Mutational analysis of a nanobody designed against a Fagaceae S-protein homolog

The target is an S-protein homolog from Fagaceae.

Target sequence: MMSTLKSFVIFLLWLYFASSIHAKVHVHVTNMLQDGRSMNIHCQSKDDDLGNIILKNGDEIEWSFSLNFWGTTFFYCDVQWGNLNYHFDVYSNKRDHKRCHSECRWMISDYGSLYGYDQESGKWGSFPLKPM

Starting nanobody, numbered sequentially along the chain: QVQLQESGGGLVQAGGSLRLSCAASGSISSNYFMTWYRQAPGKQREWVATMISNGSKSYASSVEGRFTLSRDNAKNTVYLQMNSLKPEDTAVYYCNLYQDGDSYWGQGTQVTVSS

Here is the predicted structure of the unmutated complex.
């Protein structure tokens, strides 16, 4: 009786975690340019093209996706403001699945700076923002 | 599941106007990206305009000032008003909806602008 209830509770917790394994990853990209400018951002994967977005200063765009079965989910973004054009991998499963398992947060700031939040460490890190 | 149906294409003289519609059926998320693309024969698909769920809009430089996005949320329909049409605007126009990790495409509607 007690072992049956304990097994049932453990099974329910397992079902909850199993459903979370299939939960979506949310990506956020925030415009943190100090001079108040908007930026253009265009994010896409092999299969999905989110279109070009004007991202106002201080605003974010957010989208979600499920990780593919093979662990090869990949999104990249091109960003532009003024005469500056940059490229970065906004989600690469090998790099990112541990550091942002549910919320992948990015900030883009002046001088082509890209910061990504690491959910495991609770810290922001610097990442490459490739000039085009 | 979402299905998209484009309409409003046709033949129009240069300087004329058309309004394209992209009607979505099914469940529409509160967080979505709706994009118009166009493709002329033998050319790569070209981004035209994007509206996101918060109402923000953006346009390719080749169409800015001439094309306008709008929407009717009660009908789940996004419109592309195309004014001052040029022969260079001749293409098949596609709408794309991205929501909840999935991308949906319409079949396209032909726009032909005669000189």
């Amino acid at each position: 009786m007690m072992s049956t209830l304990k097994s049932f509770v453990i099974f329910l917790l397992w079902l909850y975690f199993a459903s979370s394994i299939h939960a979506k990853v949310h990506v956020h990209v925030t415009n943190m340019l100090q001079d108040g400018r908007s930026m253009n951002i265009h994010c896409q994967s092999k299969d999905d093209d989110l279109g070009n977005i004007i991202l106002k200063n201080g605003d974010e765009i957010e989208w979600s996706f499920s990780l593919n079965f093979w662990g090869t989910t990949f999104f990249y973004c091109d960003v532009q403001w003024g005469n500056l054009n940059y490229h970065f991998d906004v989600y690469s499963n090998k790099r990112d699945h541990k550091r942002c398992h549910s919320e992948c947060r990015w900030m883009i700031s002046d001088y082509g700076s890209l910061y990504g939040y690491d959910q495991e460490s609770g810290k922001w890190g610097s990442f490459p923002l490739k000039p085009m | 599941q979402v299905q998209l149906q484009e309409s409003g294409g046709g033949l129009v003289q240069a300087g004329g106007s058309l309004r394209l519609s992209c009607a979505a059926s099914g469940s529409i998320s509160s967080n979505y990206f709706m994009t118009w693309y166009r493709q002329a024969p033998g050319k790569q698909r070209e981004w035209v305009a994007t509206m996101i769920s918060n109402g923000s809009k953006s346009y390719a430089s080749s169409v800015e000032g001439r094309f306008t996005l709008s929407r009717d949320n009660a009908k789940n329909t996004v419109y592309l008003q195309m004014n001052s049409l040029k022969p260079e605007d001749t293409a098949v126009y596609y709408c794309n909806l991205y929501q909840d990790g999935d991308s949906y495409w319409g079949q396209g509607t032909q726009v032909t602008v005669s000189s």

All structures and effects reported here rest on computational prediction of the interface, not on measurement.

(1) The binder's CDR2 mutation Thr50Asn leaves predicted binding about the same. Thr50 hydrogen-bonds to the backbone of target Asn52 and packs against target Ile53, whereas Asn50 bonds to the backbone of target Leu50. The new bond may offset the lost contacts. The starting design remains the template, the best design so far, on which the next mutant is built.

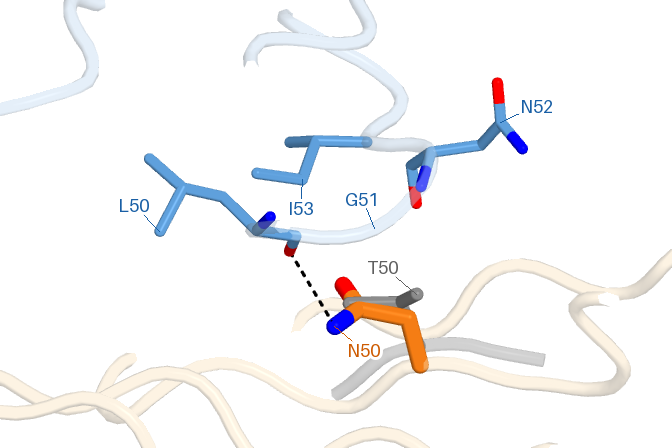
Thr50Asn beside target Leu50, Asn52 and Ile53, with the old side chain in gray, the new one in orange and target residues in blue. Throughout, dashed lines are the polar contacts of just the one model drawn; the text follows the consensus of the predictions, so the two can differ.

(2) The mutant combining Phe33His and Met34Leu in CDR1 with Ile52Thr in CDR2 is predicted to bind far more tightly. Phe33 lies against target Leu50, Ile53 and Trp63; His33 instead hydrogen-bonds to the backbones of target Leu50 and Glu62 and touches Ile61. Histidine's ring nitrogens can satisfy backbone groups as phenylalanine cannot, although no mutation's share is isolated here. Binder residue 34 makes no stable target contact in either form, and Thr52 only grazes target Ile53, against which Ile52 packs. Elsewhere, binder Ser58 gains contact with Ile53, while binder Asn31 loses its bond to the Glu62 backbone and Asp100 its backbone bond to target Lys24. All three mutations enter the template.

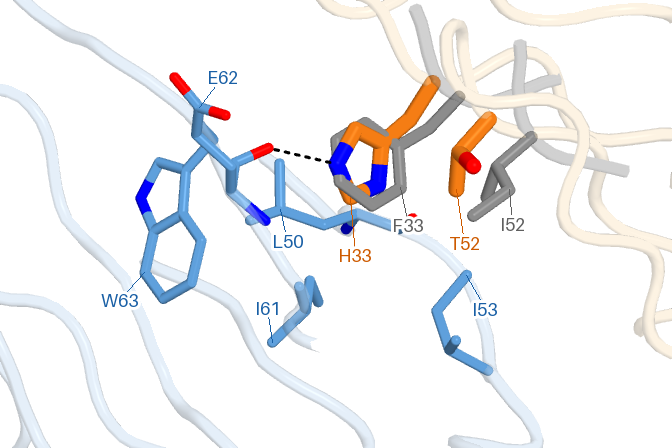
Phe33His and Ile52Thr with target Leu50, Ile53, Ile61, Glu62 and Trp63.

(3) Ser56Ile in CDR2 and Ser103Thr in CDR3 together are predicted to strengthen binding greatly. Ser56 scarcely reaches target Ile53, whereas Ile56 packs against it. Serine and threonine at binder position 103 both hydrogen-bond to target Asp48, and binder His33 loses its contact with target Ile61. Fuller cover of the hydrophobic Ile53 is a plausible cause, though Thr103 may also contribute. Both mutations are carried forward.

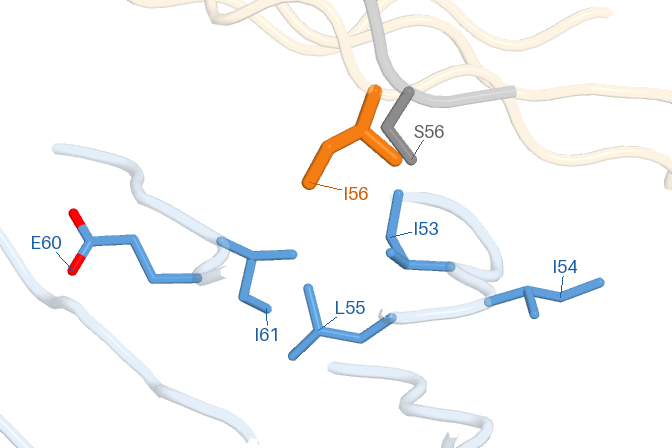
Ser56Ile with target Ile53, Ile54, Leu55, Glu60 and Ile61.

(4) Gly101Asn, in CDR3, ranks far worse than the template. Gly101 lightly brushes target Asp48, Ser64 and Phe65; Asn101 holds no lasting contact, and the binder shifts on the target. The loop may need glycine's small size or backbone freedom to lie along this target strand. Gly101 is kept.

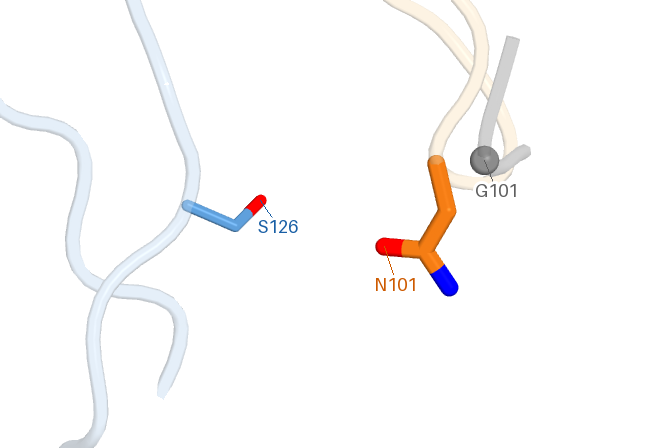
Gly101Asn with target Ser126, the old binder superimposed on the new pose.

(5) In CDR1, Asn31Asp is predicted to impair binding severely. Asn31 rests against target Glu62 and hydrogen-bonds to it, but the mutant cannot be placed on the target with confidence. Aspartate replaces a hydrogen-bond donor with a negative charge beside that glutamate, so repulsion is a likely cause. The template is unchanged.

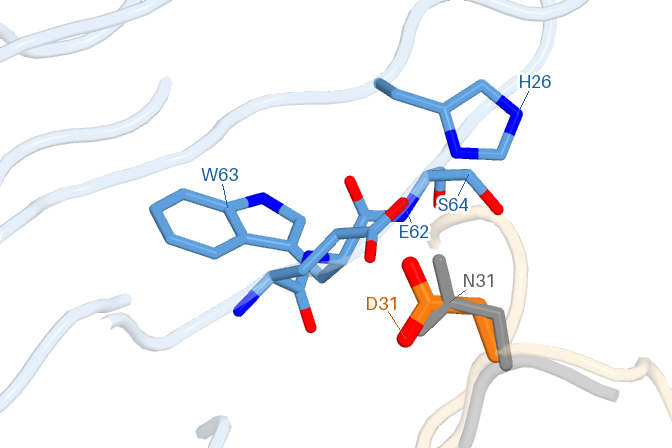
Asn31Asp overlaid on the template's pose, with target His26, Glu62, Trp63 and Ser64.

(6) At the same position, Asn31Leu is predicted to improve binding. Leucine gives up the hydrogen bond to target Glu62 but packs more broadly, across target His26, Glu62 and Trp63, and binder Asn54 now bonds to Glu62. An uncharged aliphatic side chain appears to suit these two rings and the glutamate's carbon chain. This mutant becomes the template.

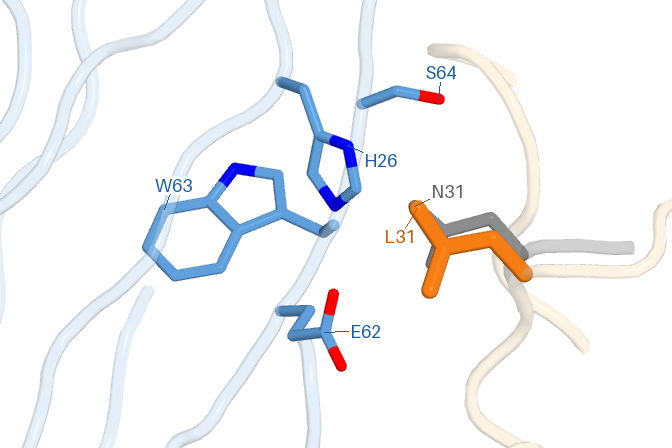
Asn31Leu with target His26, Glu62, Trp63 and Ser64.

(7) The CDR2 mutant Tyr59Phe is predicted to bind far more weakly. Both residues only skim target Ile54, so direct contacts do not explain the result. The losses lie elsewhere: binder Leu31 leaves target His26, Asn54 loses its bond to target Glu62, and Gly101 loses a backbone hydrogen bond that it makes with target Ser64 in this template. The tyrosine hydroxyl may help position the binder indirectly, and Tyr59 is retained.

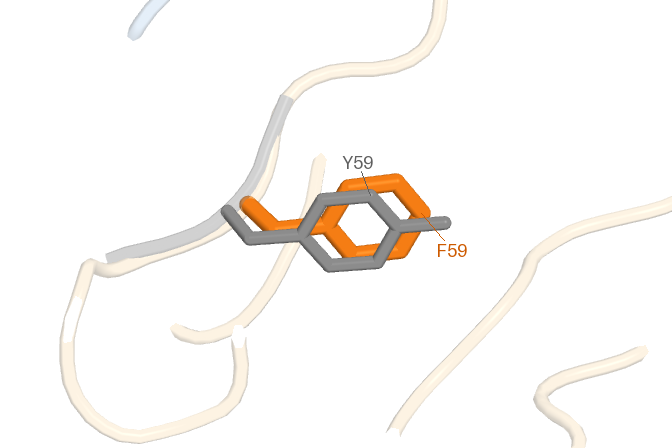
Tyr59Phe, with no target residue near enough to be drawn.

(8) Thr35Leu in CDR1, with Thr50Glu and Ser58Gln in CDR2, ranks far worse. In the template, Thr35 is marginally in touch with target Leu50 and Gly51, while Thr50 and Ser58 both pack against target Ile53 and bond to the backbones of target Asn52 and Ile54, respectively. The mutant yields no reliable complex. Three larger side chains may crowd a stretch where short ones fit closely, but their effects cannot be separated. None is kept.

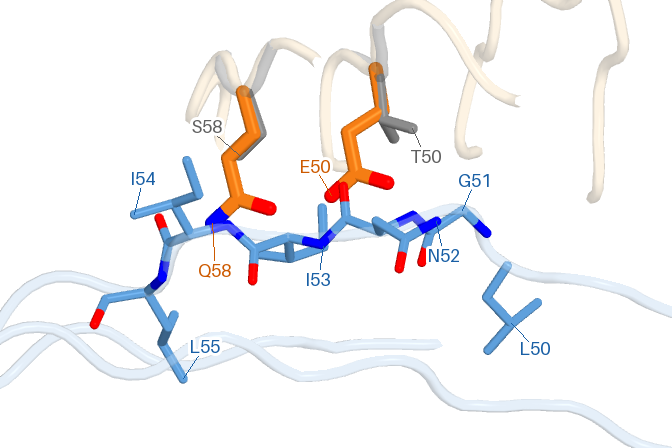
Thr50Glu and Ser58Gln overlaid on the template's pose, with target Leu50 through Leu55.

(9) Leu31Ile, Ser58Arg and Thr103Asn, one in each CDR, are together predicted to weaken binding sharply. They alter the residues that cover target His26, Glu62 and Trp63, bond to the target Ile54 backbone, and bond to target Asp48, respectively. The mutant's position is too uncertain for new contacts to be assigned. Isoleucine's branching, arginine's bulk or the loss of the threonine hydroxyl could each matter. The template stands.

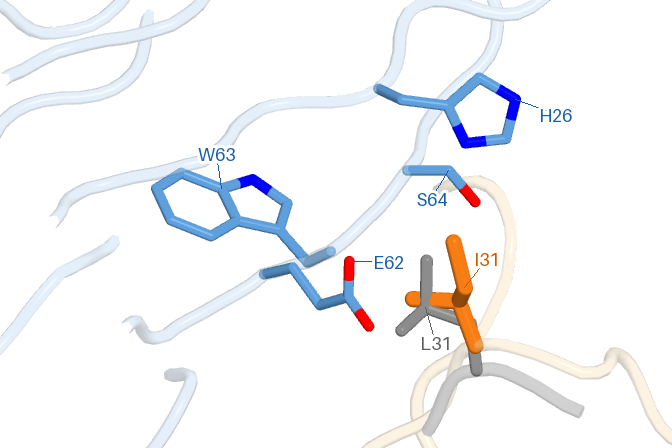
Leu31Ile with target His26, Glu62, Trp63 and Ser64.

(10) Thr103Asn alone, in CDR3, ranks far worse than the template. Asn103 still touches target Asp48 but lacks the hydrogen bond that both serine and threonine make, suggesting that a short hydroxyl side chain has the geometry this carboxylate needs. This mutation could suffice to explain mutant 9, leaving the effects of its two companions unknown. Thr103 stays.

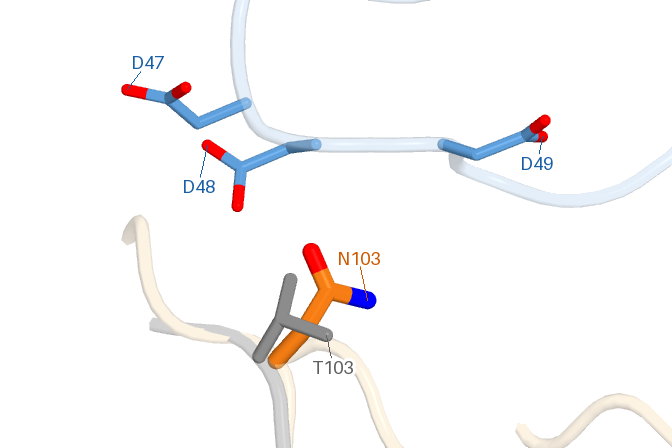
Thr103Asn with target Asp47, Asp48 and Asp49.

(11) The CDR3 mutation Asp100Asn has little effect on predicted binding. Asp100 forms a salt bridge with target Lys24 and a hydrogen bond with target Ser64; Asn100 packs against target Lys24 and Phe65 and bonds to Ser66. The charge seems dispensable when a similarly sized polar residue finds other contacts. The template keeps Asp100.

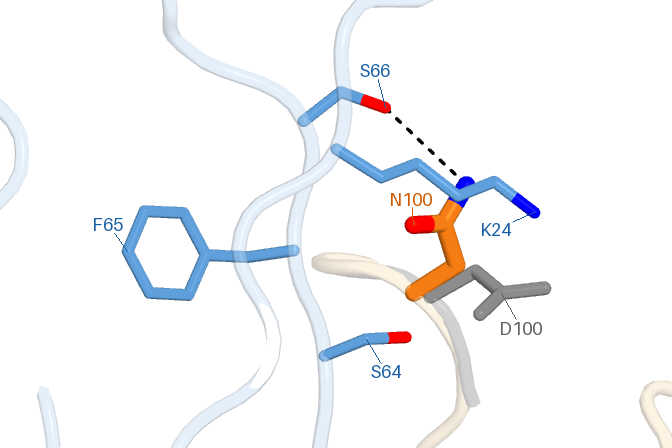
Asp100Asn with target Lys24, Ser64, Phe65 and Ser66.

(12) With His33Leu in CDR1 and Gly101Trp and Asp102Lys in CDR3, the nanobody is predicted to bind much more weakly, and no dependable binding mode emerges. Leucine cannot reproduce the His33 hydrogen bonds to the backbones of target Leu50 and Glu62, and tryptophan adds bulk where Gly101 pairs with the target Ser64 backbone. Asp102 has only a glancing contact with target Asp48. The first two mutations are thus the likelier causes, though neither is isolated. All three are discarded.

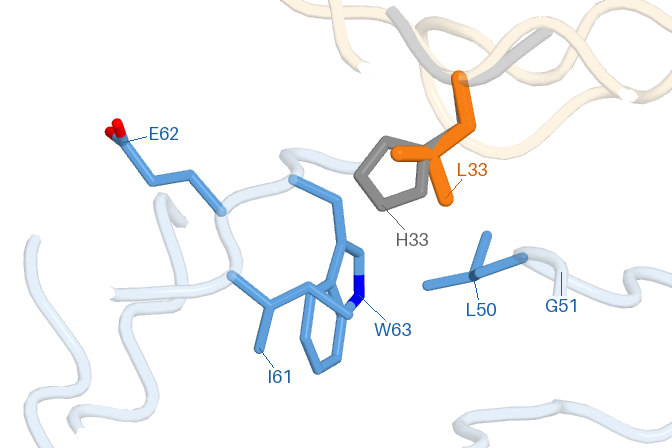
His33Leu overlaid on the template's pose, with target Leu50, Gly51, Ile61, Glu62 and Trp63.

(13) Asp102Arg, in CDR3, ranks about level with the template. Both side chains hardly reach target Asp48, which may be why reversing the charge near an acidic residue brings no gain. The mutation is not adopted.

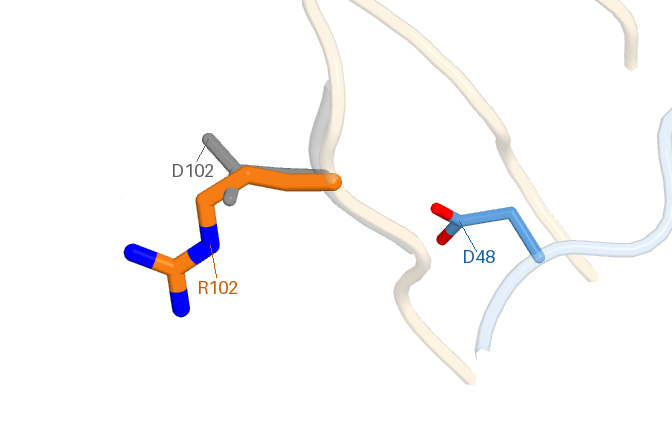
Asp102Arg with target Asp48.

(14) The combination of Leu31Phe, Ile56Thr and Asp100Tyr, spanning all three CDRs, is predicted to impair binding greatly. Phenylalanine may be too large for the leucine's site on target His26, Glu62 and Trp63, threonine offers target Ile53 less hydrophobic surface, and tyrosine cannot form the salt bridge to target Lys24. With no trustworthy model of the complex, these remain conjectures. The template is unchanged.

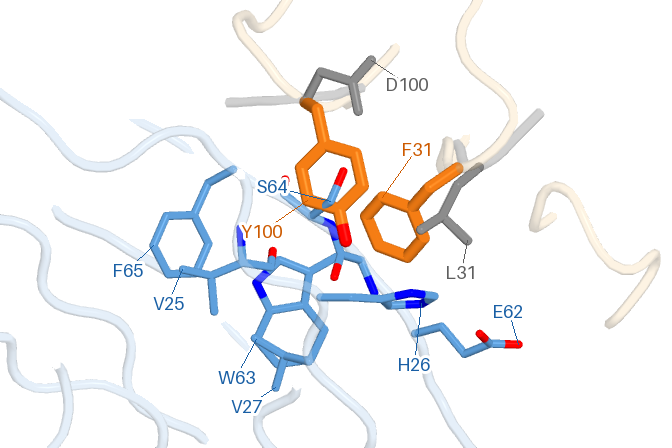
Leu31Phe and Asp100Tyr overlaid on the template's pose, with target His26 and Glu62 through Phe65.

(15) Asn54Thr in CDR2, with Asp100Tyr and Gly101Ile in CDR3, ranks far worse and gives no well-defined placement. The replaced residues bond to target Glu62, to Lys24 and Ser64, and to the Ser64 backbone, respectively. The result fits the other replacements of Gly101, although the accompanying mutations may contribute. None is carried forward.

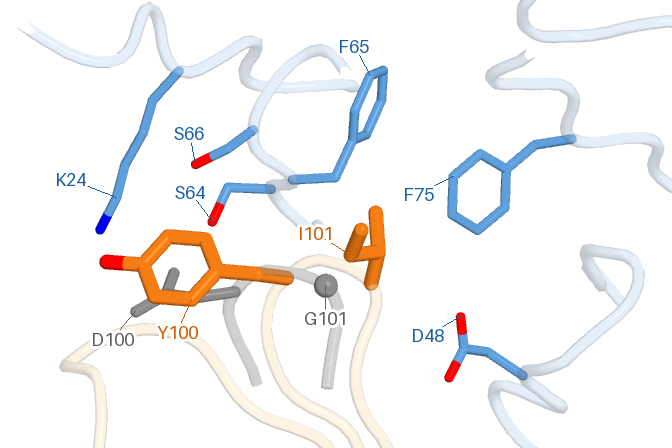
Asp100Tyr and Gly101Ile overlaid on the template's pose, with target Lys24, Asp48, Ser64, Phe65 and Ser66.

The best design is mutant 6, which carries Asn31Leu, Phe33His, Met34Leu, Ile52Thr, Ser56Ile and Ser103Thr. It ranks far better than the starting nanobody, and its interface is predicted with confidence.

Final sequence: QVQLQESGGGLVQAGGSLRLSCAASGSISSLYHLTWYRQAPGKQREWVATMTSNGIKSYASSVEGRFTLSRDNAKNTVYLQMNSLKPEDTAVYYCNLYQDGDTYWGQGTQVTVSS

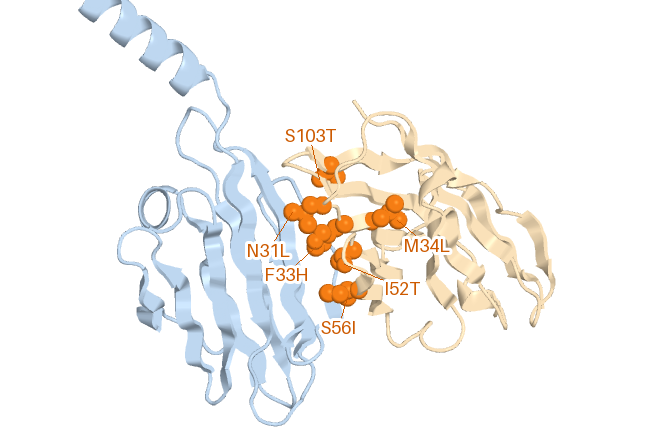
The final complex, with the target in pale blue, the binder in pale orange and side chains that differ from the start as orange spheres.

The predictions favor a binder that hydrogen-bonds to this target's exposed backbone and covers the nonpolar surfaces beside it. The backbone bonds come largely from compact binder residues: His33 to target Leu50 and Glu62, Thr50 and Ser58 to target Asn52 and Ile54, and Gly101 to target Ser64. Aliphatic residues supply the cover, Leu31 over target His26 and Trp63 and Ile56 over target Ile53, though His33 and Ile56 are supported only by combined mutations. Uncharged hydrogen-bond donors meet the acidic side chains, with binder Thr103 at target Asp48 and Asn54 at target Glu62. Binder Tyr98 lies against target Asp48, Leu50 and Trp63, and framework Tyr37 and Trp47 meet target Asp49 and Asn52; these three are never varied.

The predictions tolerate asparagine at binder position 50 or 100 and arginine at 102. They disfavor a negative charge at 31, replacement of Gly101, and loss of the hydroxyl at 59 or 103. Bulkier residues at 50, 58 and 100 also appear best avoided, though that evidence comes only from multiple mutants.